# Reading the interface of a minibinder for a DUF4412 protein

The starting design is a 65-residue minibinder whose two helices and connecting loop lie against a largely strand-built surface. Its target is a DUF4412 domain-containing protein from Hyphomicrobiales, possibly one domain of the full protein.

Target sequence: MALWASLVPALGQDRGFVLFGHRDFEMDAVQGDGGKMVRLRYLAEKRMLRIEALDGSDQVMLRDLAQGDVLILVAEGQRGVYGTRARPILGSNVVPGDETREVAGETCRDARVNGATICLANDGIPLVMEEGNVPVRAIRLLRQTQNPALFAPPRDAKILPLPRSAQTAPTAPP

Starting design: MEEEEFEFDDDDEDEDEEVKEYKKKLKDFFKALFKLSVALGDDKEKAKKDFKKLFKFAIKELKKK

Structure prediction before any mutation:
Amino acid sequence: MALWASLVPALGQDRGFVLFGHRDFEMDAVQGDGGKMVRLRYLAEKRMLRIEALDGSDQVMLRDLAQGDVLILVAEGQRGVYGTRARPILGSNVVPGDETREVAGETCRDARVNGATICLANDGIPLVMEEGNVPVRAIRLLRQTQNPALFAPPRDAKILPLPRSAQTAPTAPP
Amino acid sequence: MEEEEFEFDDDDEDEDEEVKEYKKKLKDFFKALFKLSVALGDDKEKAKKDFKKLFKFAIKELKKK
């Protein structure tokens, strides 16, 4: 009994975009026309995203892009840490398109990810993230080392769980 | 048939202006987080439910000092 050799379409080119990439960055972004400005920080070694407001809110979101764990820190975690789970984004299928844009002085290429359009720089940094009519669009990008301490709650913080009433297990990409 | 996206029902006219400003910024930030979550491909209905719960908890903790 001999099984046929593997099906190997495009095996020499198994690299799609690396979503978020392998370099730390800091990004300022605006949501829609005249919308809220936020700062995103990415710690590549942990695949962690930190999102904070630029206008004085002391709330911070930390998102583990590989596992989908999300923490909201109130006053850097001093008043509370709330946990939930979101989609693990880094296991997503990234389908590159042909459209390019100029955003924040960078060229990015549109790709489809989980039903949204994300415009990715050559190194995987997402400069536009859109679902429907209201994109989150970068206005400033720095490829700059990030302090790992910013990507964890205080060591003794109490994490208050959100109800996990309907945690649907993600399936492999259909 | 209109449908409000996030309704934050916490009017308190005797709060000082600093608290009112903080709550406004928190509402705006959570709206931004929700839209970013959806743009990253999260399920819209689950994200909406989660962020409403997070906002309620955050306001409750804010008022505790």

All structures and binding effects here are computed, and none is measured.

On the binder's first helix, Phe29, Leu33, Leu36 and Leu40 cover a greasy patch that includes the target's Ile51, Met61 and Met129. Binder Asp42, in the loop, forms a salt bridge with target Arg63. The second helix rests Leu54 and Phe57 on target Tyr82. Each candidate is made from, and compared with, the best design so far, called the parent sequence.

## 1. Position 40

What happens when binder Leu40, at the end of the first helix, changes to Lys?

The candidate is a far poorer predicted binder. Leucine packs against the target's Phe20 and Met129, whereas the lysine variant has no reliable placement. A charge is probably costly among these nonpolar side chains, so the parent sequence stays.

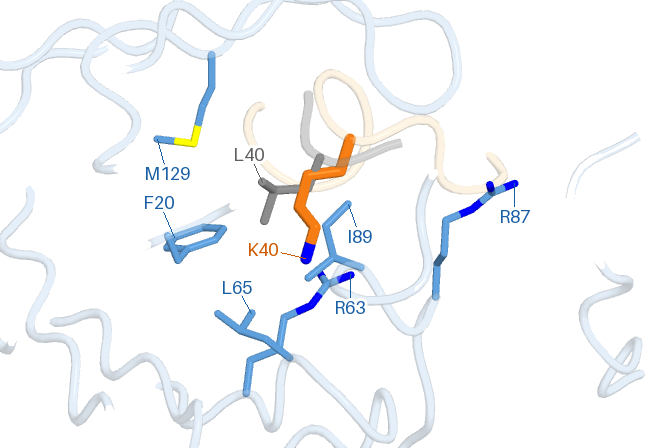
Leu40 to Lys, overlaid on the parent's pose near target Phe20, Arg63 and Met129, with the old side chain gray, the new one orange and target residues blue. Here and below, any dashes link polar atoms that lie close in one sampled model; the description keeps to bonds found in a majority of the models.

## 2. Positions 33 and 65

How does the binder respond to Leu33 to Trp, with Lys65 to Glu at its tail?

The modelled interface deteriorates. Tryptophan keeps leucine's contacts with target Ile51 and Met61 and also reaches Ile72, while the tail loses a glancing touch on target Arg79. The contacts do not explain the decline, and neither substitution is kept.

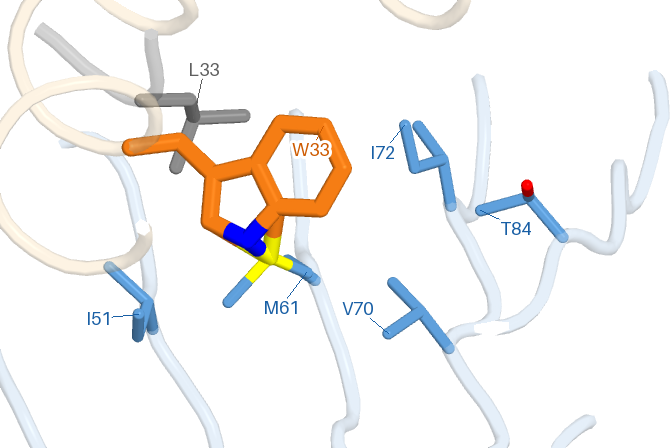
Leu33 to Trp beside target Ile51, Met61 and Ile72.

## 3. Positions 26, 28 and 29

What comes of Leu26 to Arg, Asp28 to Val and Phe29 to Trp in the first helix?

Predicted affinity is much lower. In the parent, Leu26 touches target Gln59, Asp28 touches target Lys36, and Phe29 nestles among target Ile51, Glu52, Ala53, Gln59 and Val60. The variant cannot be placed with confidence, and with three changes at once the cause remains open. All are dropped.

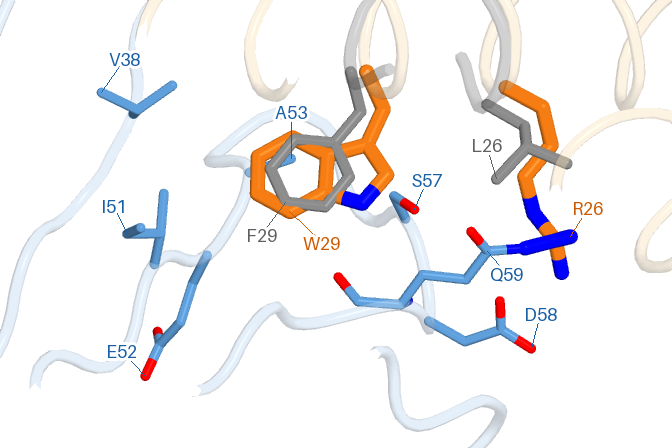
Phe29 to Trp and Leu26 to Arg near target Ile51, Ala53 and Gln59.

## 4. Positions 25 and 42

What do two conservative substitutions, Lys25 to Arg and Asp42 to Asn, do?

They are predicted to weaken binding greatly, leaving no dependable pose. Binder Lys25 normally hydrogen-bonds to the backbone of target Asp55, and binder Asp42 to that of target Arg87. Neutral asparagine cannot reproduce Asp42's salt bridge with target Arg63, a plausible cause, though the bulkier Arg25 may contribute. The parent stands.

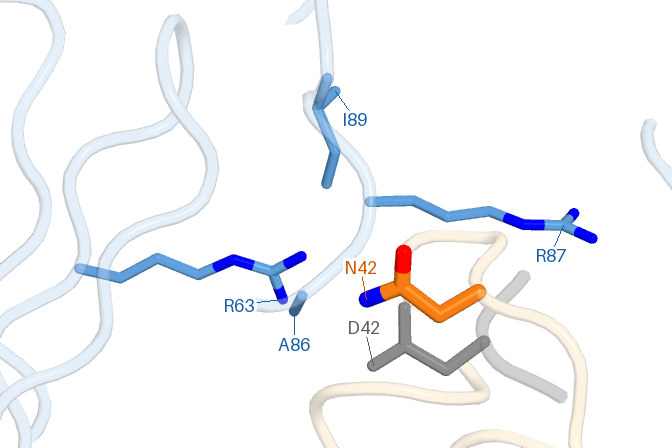
Asp42 to Asn beside target Arg63 and Arg87.

## 5. Position 39

How does Ala39 to Tyr, late in the first helix, affect the design?

The predicted effect is negative. Alanine touches only target Met129. Tyrosine extends to Glu130 and Glu131 and hydrogen-bonds to the backbone of Met129 and Glu131, but binder Leu36 loses target Val136. The rigid ring may disturb neighbouring packing, and alanine is retained.

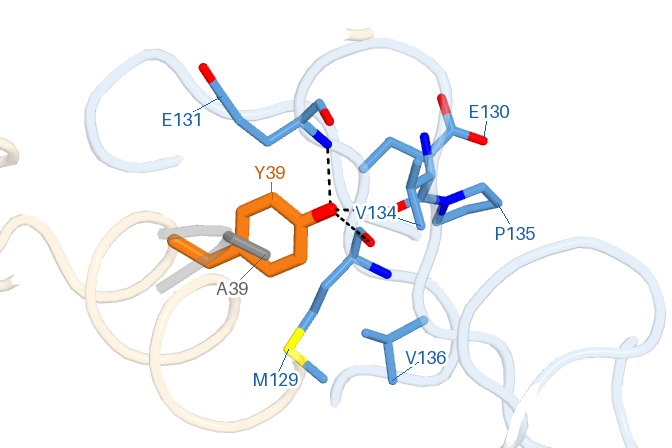
Ala39 to Tyr near target Met129, Glu131 and Val136.

## 6. Positions 32 and 40

What follows from pairing Ala32 to His with Leu40 to Asp?

Predicted affinity is far lower, and no convincing pose emerges. Binder Ala32 ordinarily makes a backbone hydrogen bond to target Gln31. Histidine's share is unknown, but aspartate, like lysine earlier, brings a charge to where leucine meets target Phe20 and Met129. That site seems to dislike either sign, and the pair is discarded.

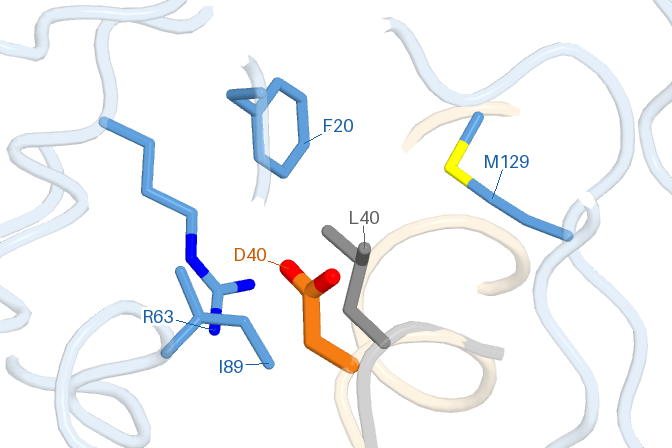
Leu40 to Asp, overlaid on the parent's pose near target Phe20 and Met129.

## 7. Position 37

What does Ser37 to Phe do in the first helix?

It is predicted to strengthen binding. Serine only grazes target Arg63, while phenylalanine settles against target Met61, Val70 and Ala86. The ring appears to cover nonpolar surface that a small, polar side chain leaves unused. Binder Lys44 also gains a salt bridge with target Glu131. This candidate becomes the parent sequence.

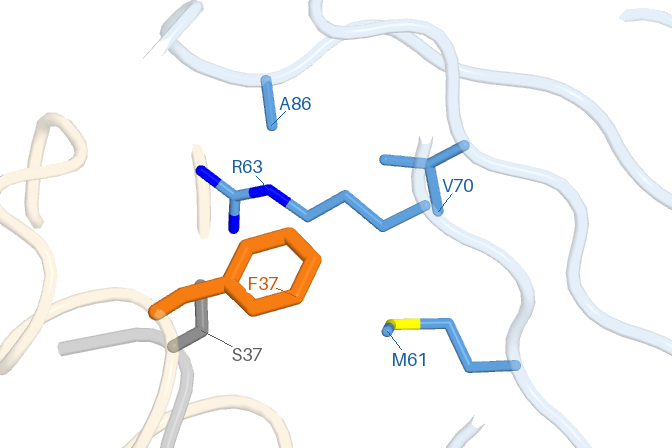
Ser37 to Phe among target Met61, Arg63, Val70 and Ala86.

## 8. Position 29

How does Phe29 to Trp fare by itself?

The modelled interface deteriorates sharply. Tryptophan retains most of phenylalanine's partners but trades target Val60 for Lys36 and Val38, and binder Lys25 loses its hold on target Asp55. The larger ring probably fits only by shifting its surroundings, which could also account for candidate 3. Phenylalanine stays.

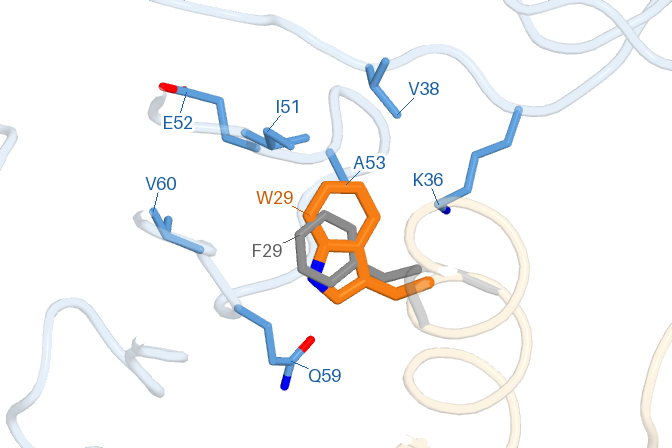
Phe29 to Trp among target Lys36, Val38, Ile51 and Val60.

## 9. Position 29

And what of Phe29 to Lys?

This is a much poorer predicted binder, with no trustworthy pose. Lysine might seem suited to the nearby target Glu52 and Asp55, but a flexible, charged chain presumably cannot replace a flat ring packed on target Ile51 and Ala53. The parent is unchanged.

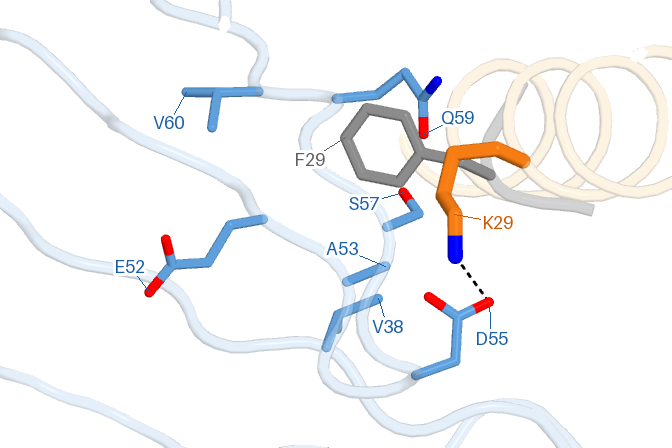
Phe29 to Lys near target Glu52, Ala53, Asp55 and Gln59.

## 10. Positions 36, 39 and 58

What results from Leu36 to Phe and Ala39 to Asn, with Ala58 to Pro in the second helix?

Predicted affinity is lower. Binder Phe36 gains the target's Leu40 and Leu49 but gives up Val136. Binder Asn39 hydrogen-bonds to the target backbone at Met129, Glu131 and Val134, and Pro58 presses on target Val74, which alanine merely brushed. Against these gains, binder Lys44 loses its salt bridge, and proline may strain the helix. No single cause is isolated, and nothing is carried forward.

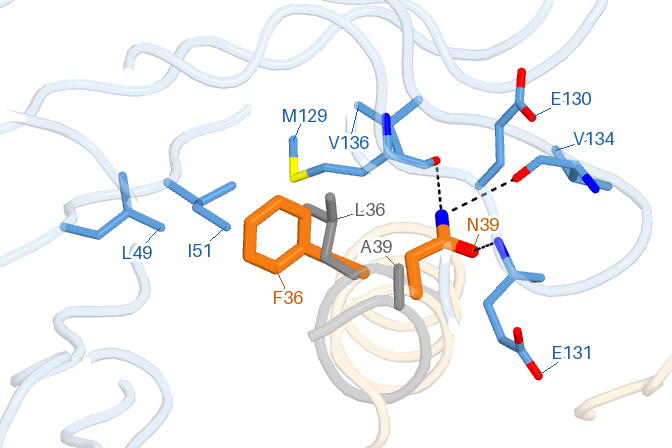
Ala39 to Asn and Leu36 to Phe near target Leu49, Ile51, Met129 and Glu131.

## 11. Positions 26, 33 and 57

What is the effect of Leu26 to Gln, Leu33 to Pro and Phe57 to Leu?

The combination is predicted to weaken binding. Binder Gln26 still meets target Gln59, and Pro33 still meets target Ile51 and Met61. Binder Leu57 keeps target Tyr82 and Leu162 but loses Pro163. Binder Lys25 also lets go of target Asp55, perhaps because proline, which lacks a backbone NH, distorts the first helix. The parent is kept.

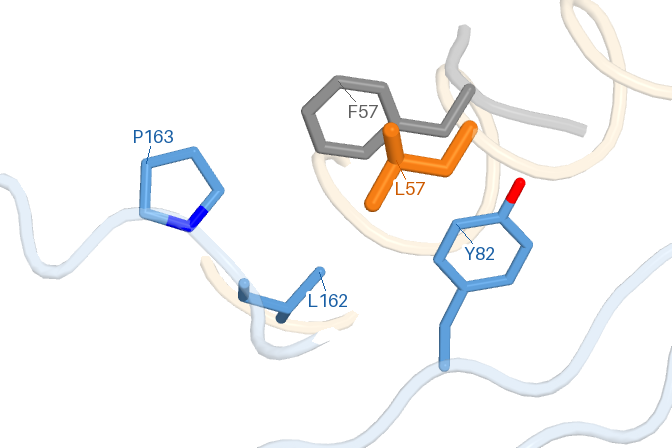
Phe57 to Leu beside target Tyr82, Leu162 and Pro163.

## 12. Positions 36, 37 and 50

How do Leu36 to Met, Phe37 to Leu and Asp50 to Asn play out?

The predicted effect is strongly negative. Binder Met36 preserves leucine's partners. Binder Leu37 touches target Met61 and Arg63 but falls short of Val70 and Ala86, and binder Asn50 loses aspartate's hydrogen bond to target Thr84. Either loss could matter, and the first fits the gain from phenylalanine in candidate 7. The set is left behind.

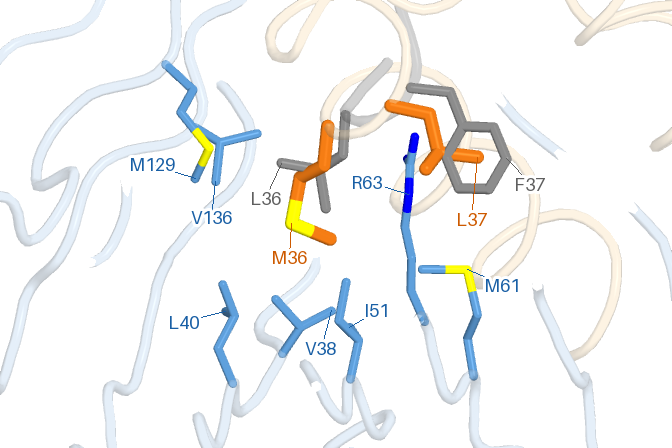
Leu36 to Met and Phe37 to Leu near target Ile51, Met61, Arg63 and Met129.

## 13. Positions 35, 36 and 39

Where do Lys35 to Arg, Leu36 to Ile and Ala39 to Arg lead?

They give a better predicted binder, and the new parent sequence. Binder Arg35 stays on target Gln31, while Ile36 keeps target Ile51 and Val136 but releases Met129. Binder Arg39 lies along target Met129, Glu130, Glu131 and Val136, hydrogen-bonding to the backbone of Met129 and Val134.

Tyrosine and asparagine also made backbone bonds here, so those alone cannot explain the gain. Arginine's flexible reach and positive charge may suit this acidic stretch, but credit belongs to the three substitutions together.

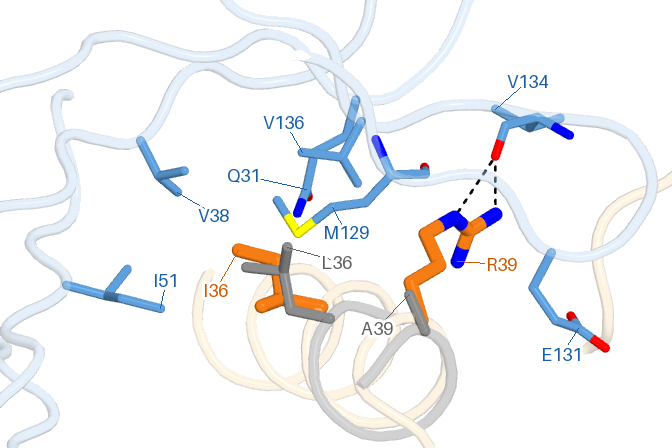
Ala39 to Arg and Leu36 to Ile near target Ile51, Met129, Glu131 and Val136.

## 14. Position 29

What does Phe29 to Arg do in this new parent?

Predicted affinity is far lower, and the binder finds no well-defined position. Like lysine, arginine gives up the ring that packs on target Ile51, Ala53 and Val60. Taken with tryptophan, this suggests that the site selects for both shape and nonpolar character. Phe29 remains.

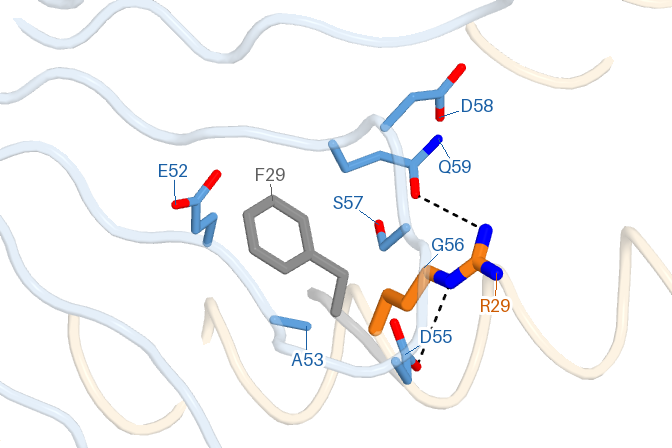
Phe29 to Arg near target Glu52, Ala53, Asp55 and Gln59.

## 15. Positions 54 and 65

What happens with Leu54 to Ile in the second helix and Lys65 to Gln at the tail?

The modelled interface improves. Isoleucine keeps target Ile72 and Tyr82 and drops Leu162, while Gln65 makes no lasting contact in place of lysine's faint one with target Arg79. Binder Phe57 gains target Val74 and Gly80, and binder Asp28 no longer sits close to the like-charged target Asp55. A subtle reseating may be responsible, though neither substitution is tested alone. Both enter the parent sequence.

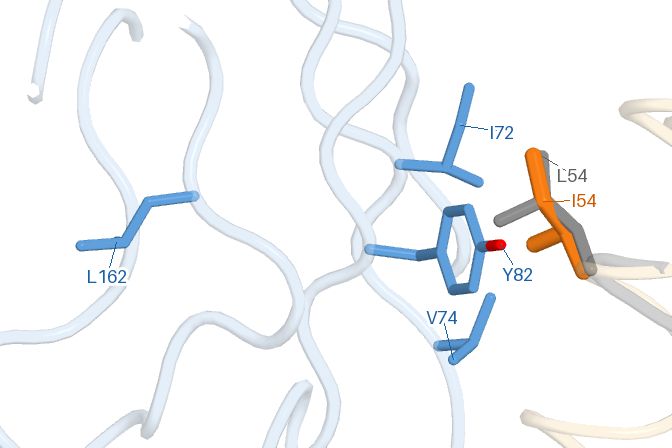
Leu54 to Ile among target Ile72, Val74, Tyr82 and Leu162.

## 16. Positions 33 and 53

How does the design take Leu33 to Phe with Lys53 to Arg?

It becomes a far poorer predicted binder. Phenylalanine meets the same target Ile51 and Met61 as leucine, and Arg53 reaches target Ala166 where lysine skimmed Tyr82. Binder Tyr22 loses packing on target Gln59, and Phe37 on target Arg63, but the contacts offer no clear reason for so large a drop. Neither change is kept.

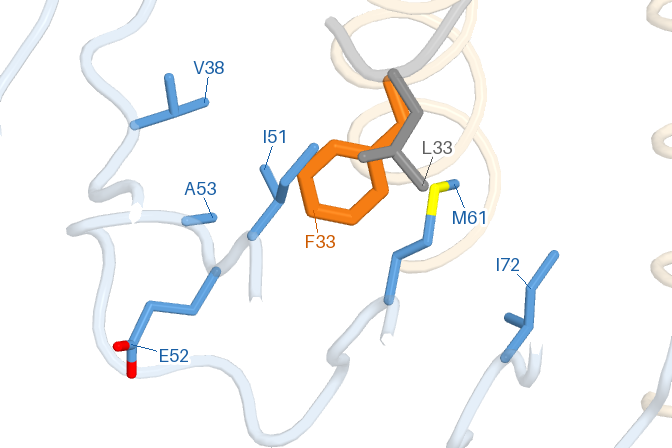
Leu33 to Phe near target Val38, Ile51, Met61 and Ile72.

## 17. Positions 28 and 62

What do Asp28 to Ser and, late in the second helix, Leu62 to Phe bring?

Predicted affinity is about the same. Serine still touches target Lys36 but gives up the salt bridge. Phenylalanine packs against target Ala75 and Glu76, which leucine hardly reached, and makes a backbone hydrogen bond to target Arg79. The effects may cancel, or both may be minor. The parent stays.

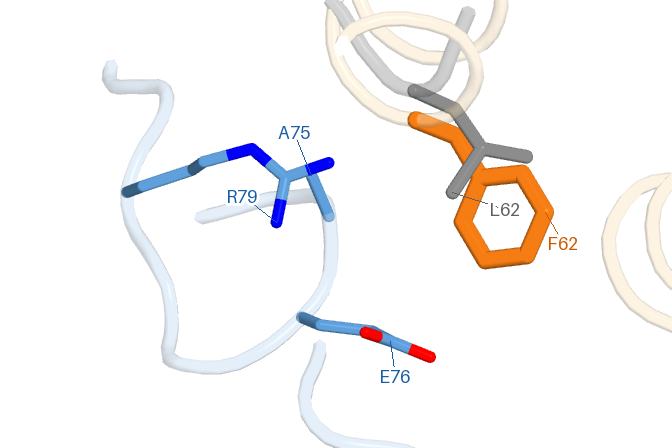
Leu62 to Phe beside target Ala75, Glu76 and Arg79.

## The resulting design

Candidate 15 is the best overall, a far better predicted binder than the start, with a confidently modelled interface. It carries Lys35 to Arg, Leu36 to Ile, Ser37 to Phe, Ala39 to Arg, Leu54 to Ile and Lys65 to Gln.

Its sequence: MEEEEFEFDDDDEDEDEEVKEYKKKLKDFFKALFRIFVRLGDDKEKAKKDFKKIFKFAIKELKKQ

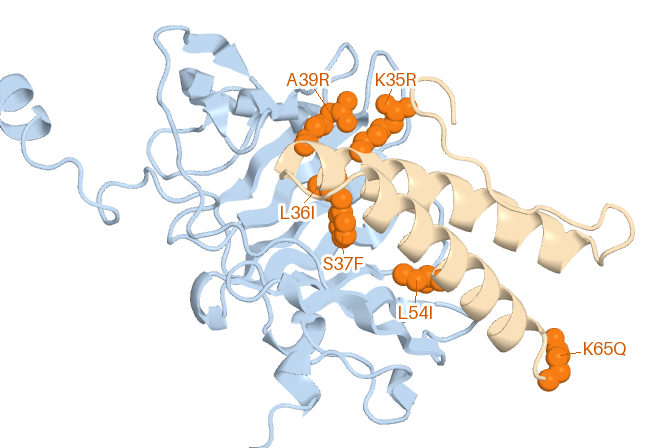
The whole final complex, with the target pale blue, the binder pale orange and side chains that differ from the start as orange spheres.

## What the target wants from a binder

The predictions favor a nonpolar face on the binder's first helix. The clearest preferences are Phe29 against target Ile51 and Ala53, Phe37 against target Met61 and Val70, and Leu40 against target Phe20. Between them, binder Leu33 and Ile36 supply aliphatic packing. On the second helix, Ile54 and Phe57 cover the target around Tyr82.

At the rim, the favored design sets binder Arg39 along target Met129 to Glu131, Asp42 against target Arg63, Asp50 on target Thr84 and Lys25 on target Asp55. These preferences are less certain, since each was changed only alongside other substitutions, apart from the tyrosine at 39.

The predictions disfavor charge at binder positions 29 and 40, tryptophan at 29 and tyrosine at 39. Combinations with an aromatic residue at 33 or a proline within a helix also fare poorly. Extra contacts alone are an unreliable guide, and the models appear to reward side chains that fill open nonpolar surface while leaving their neighbours well seated.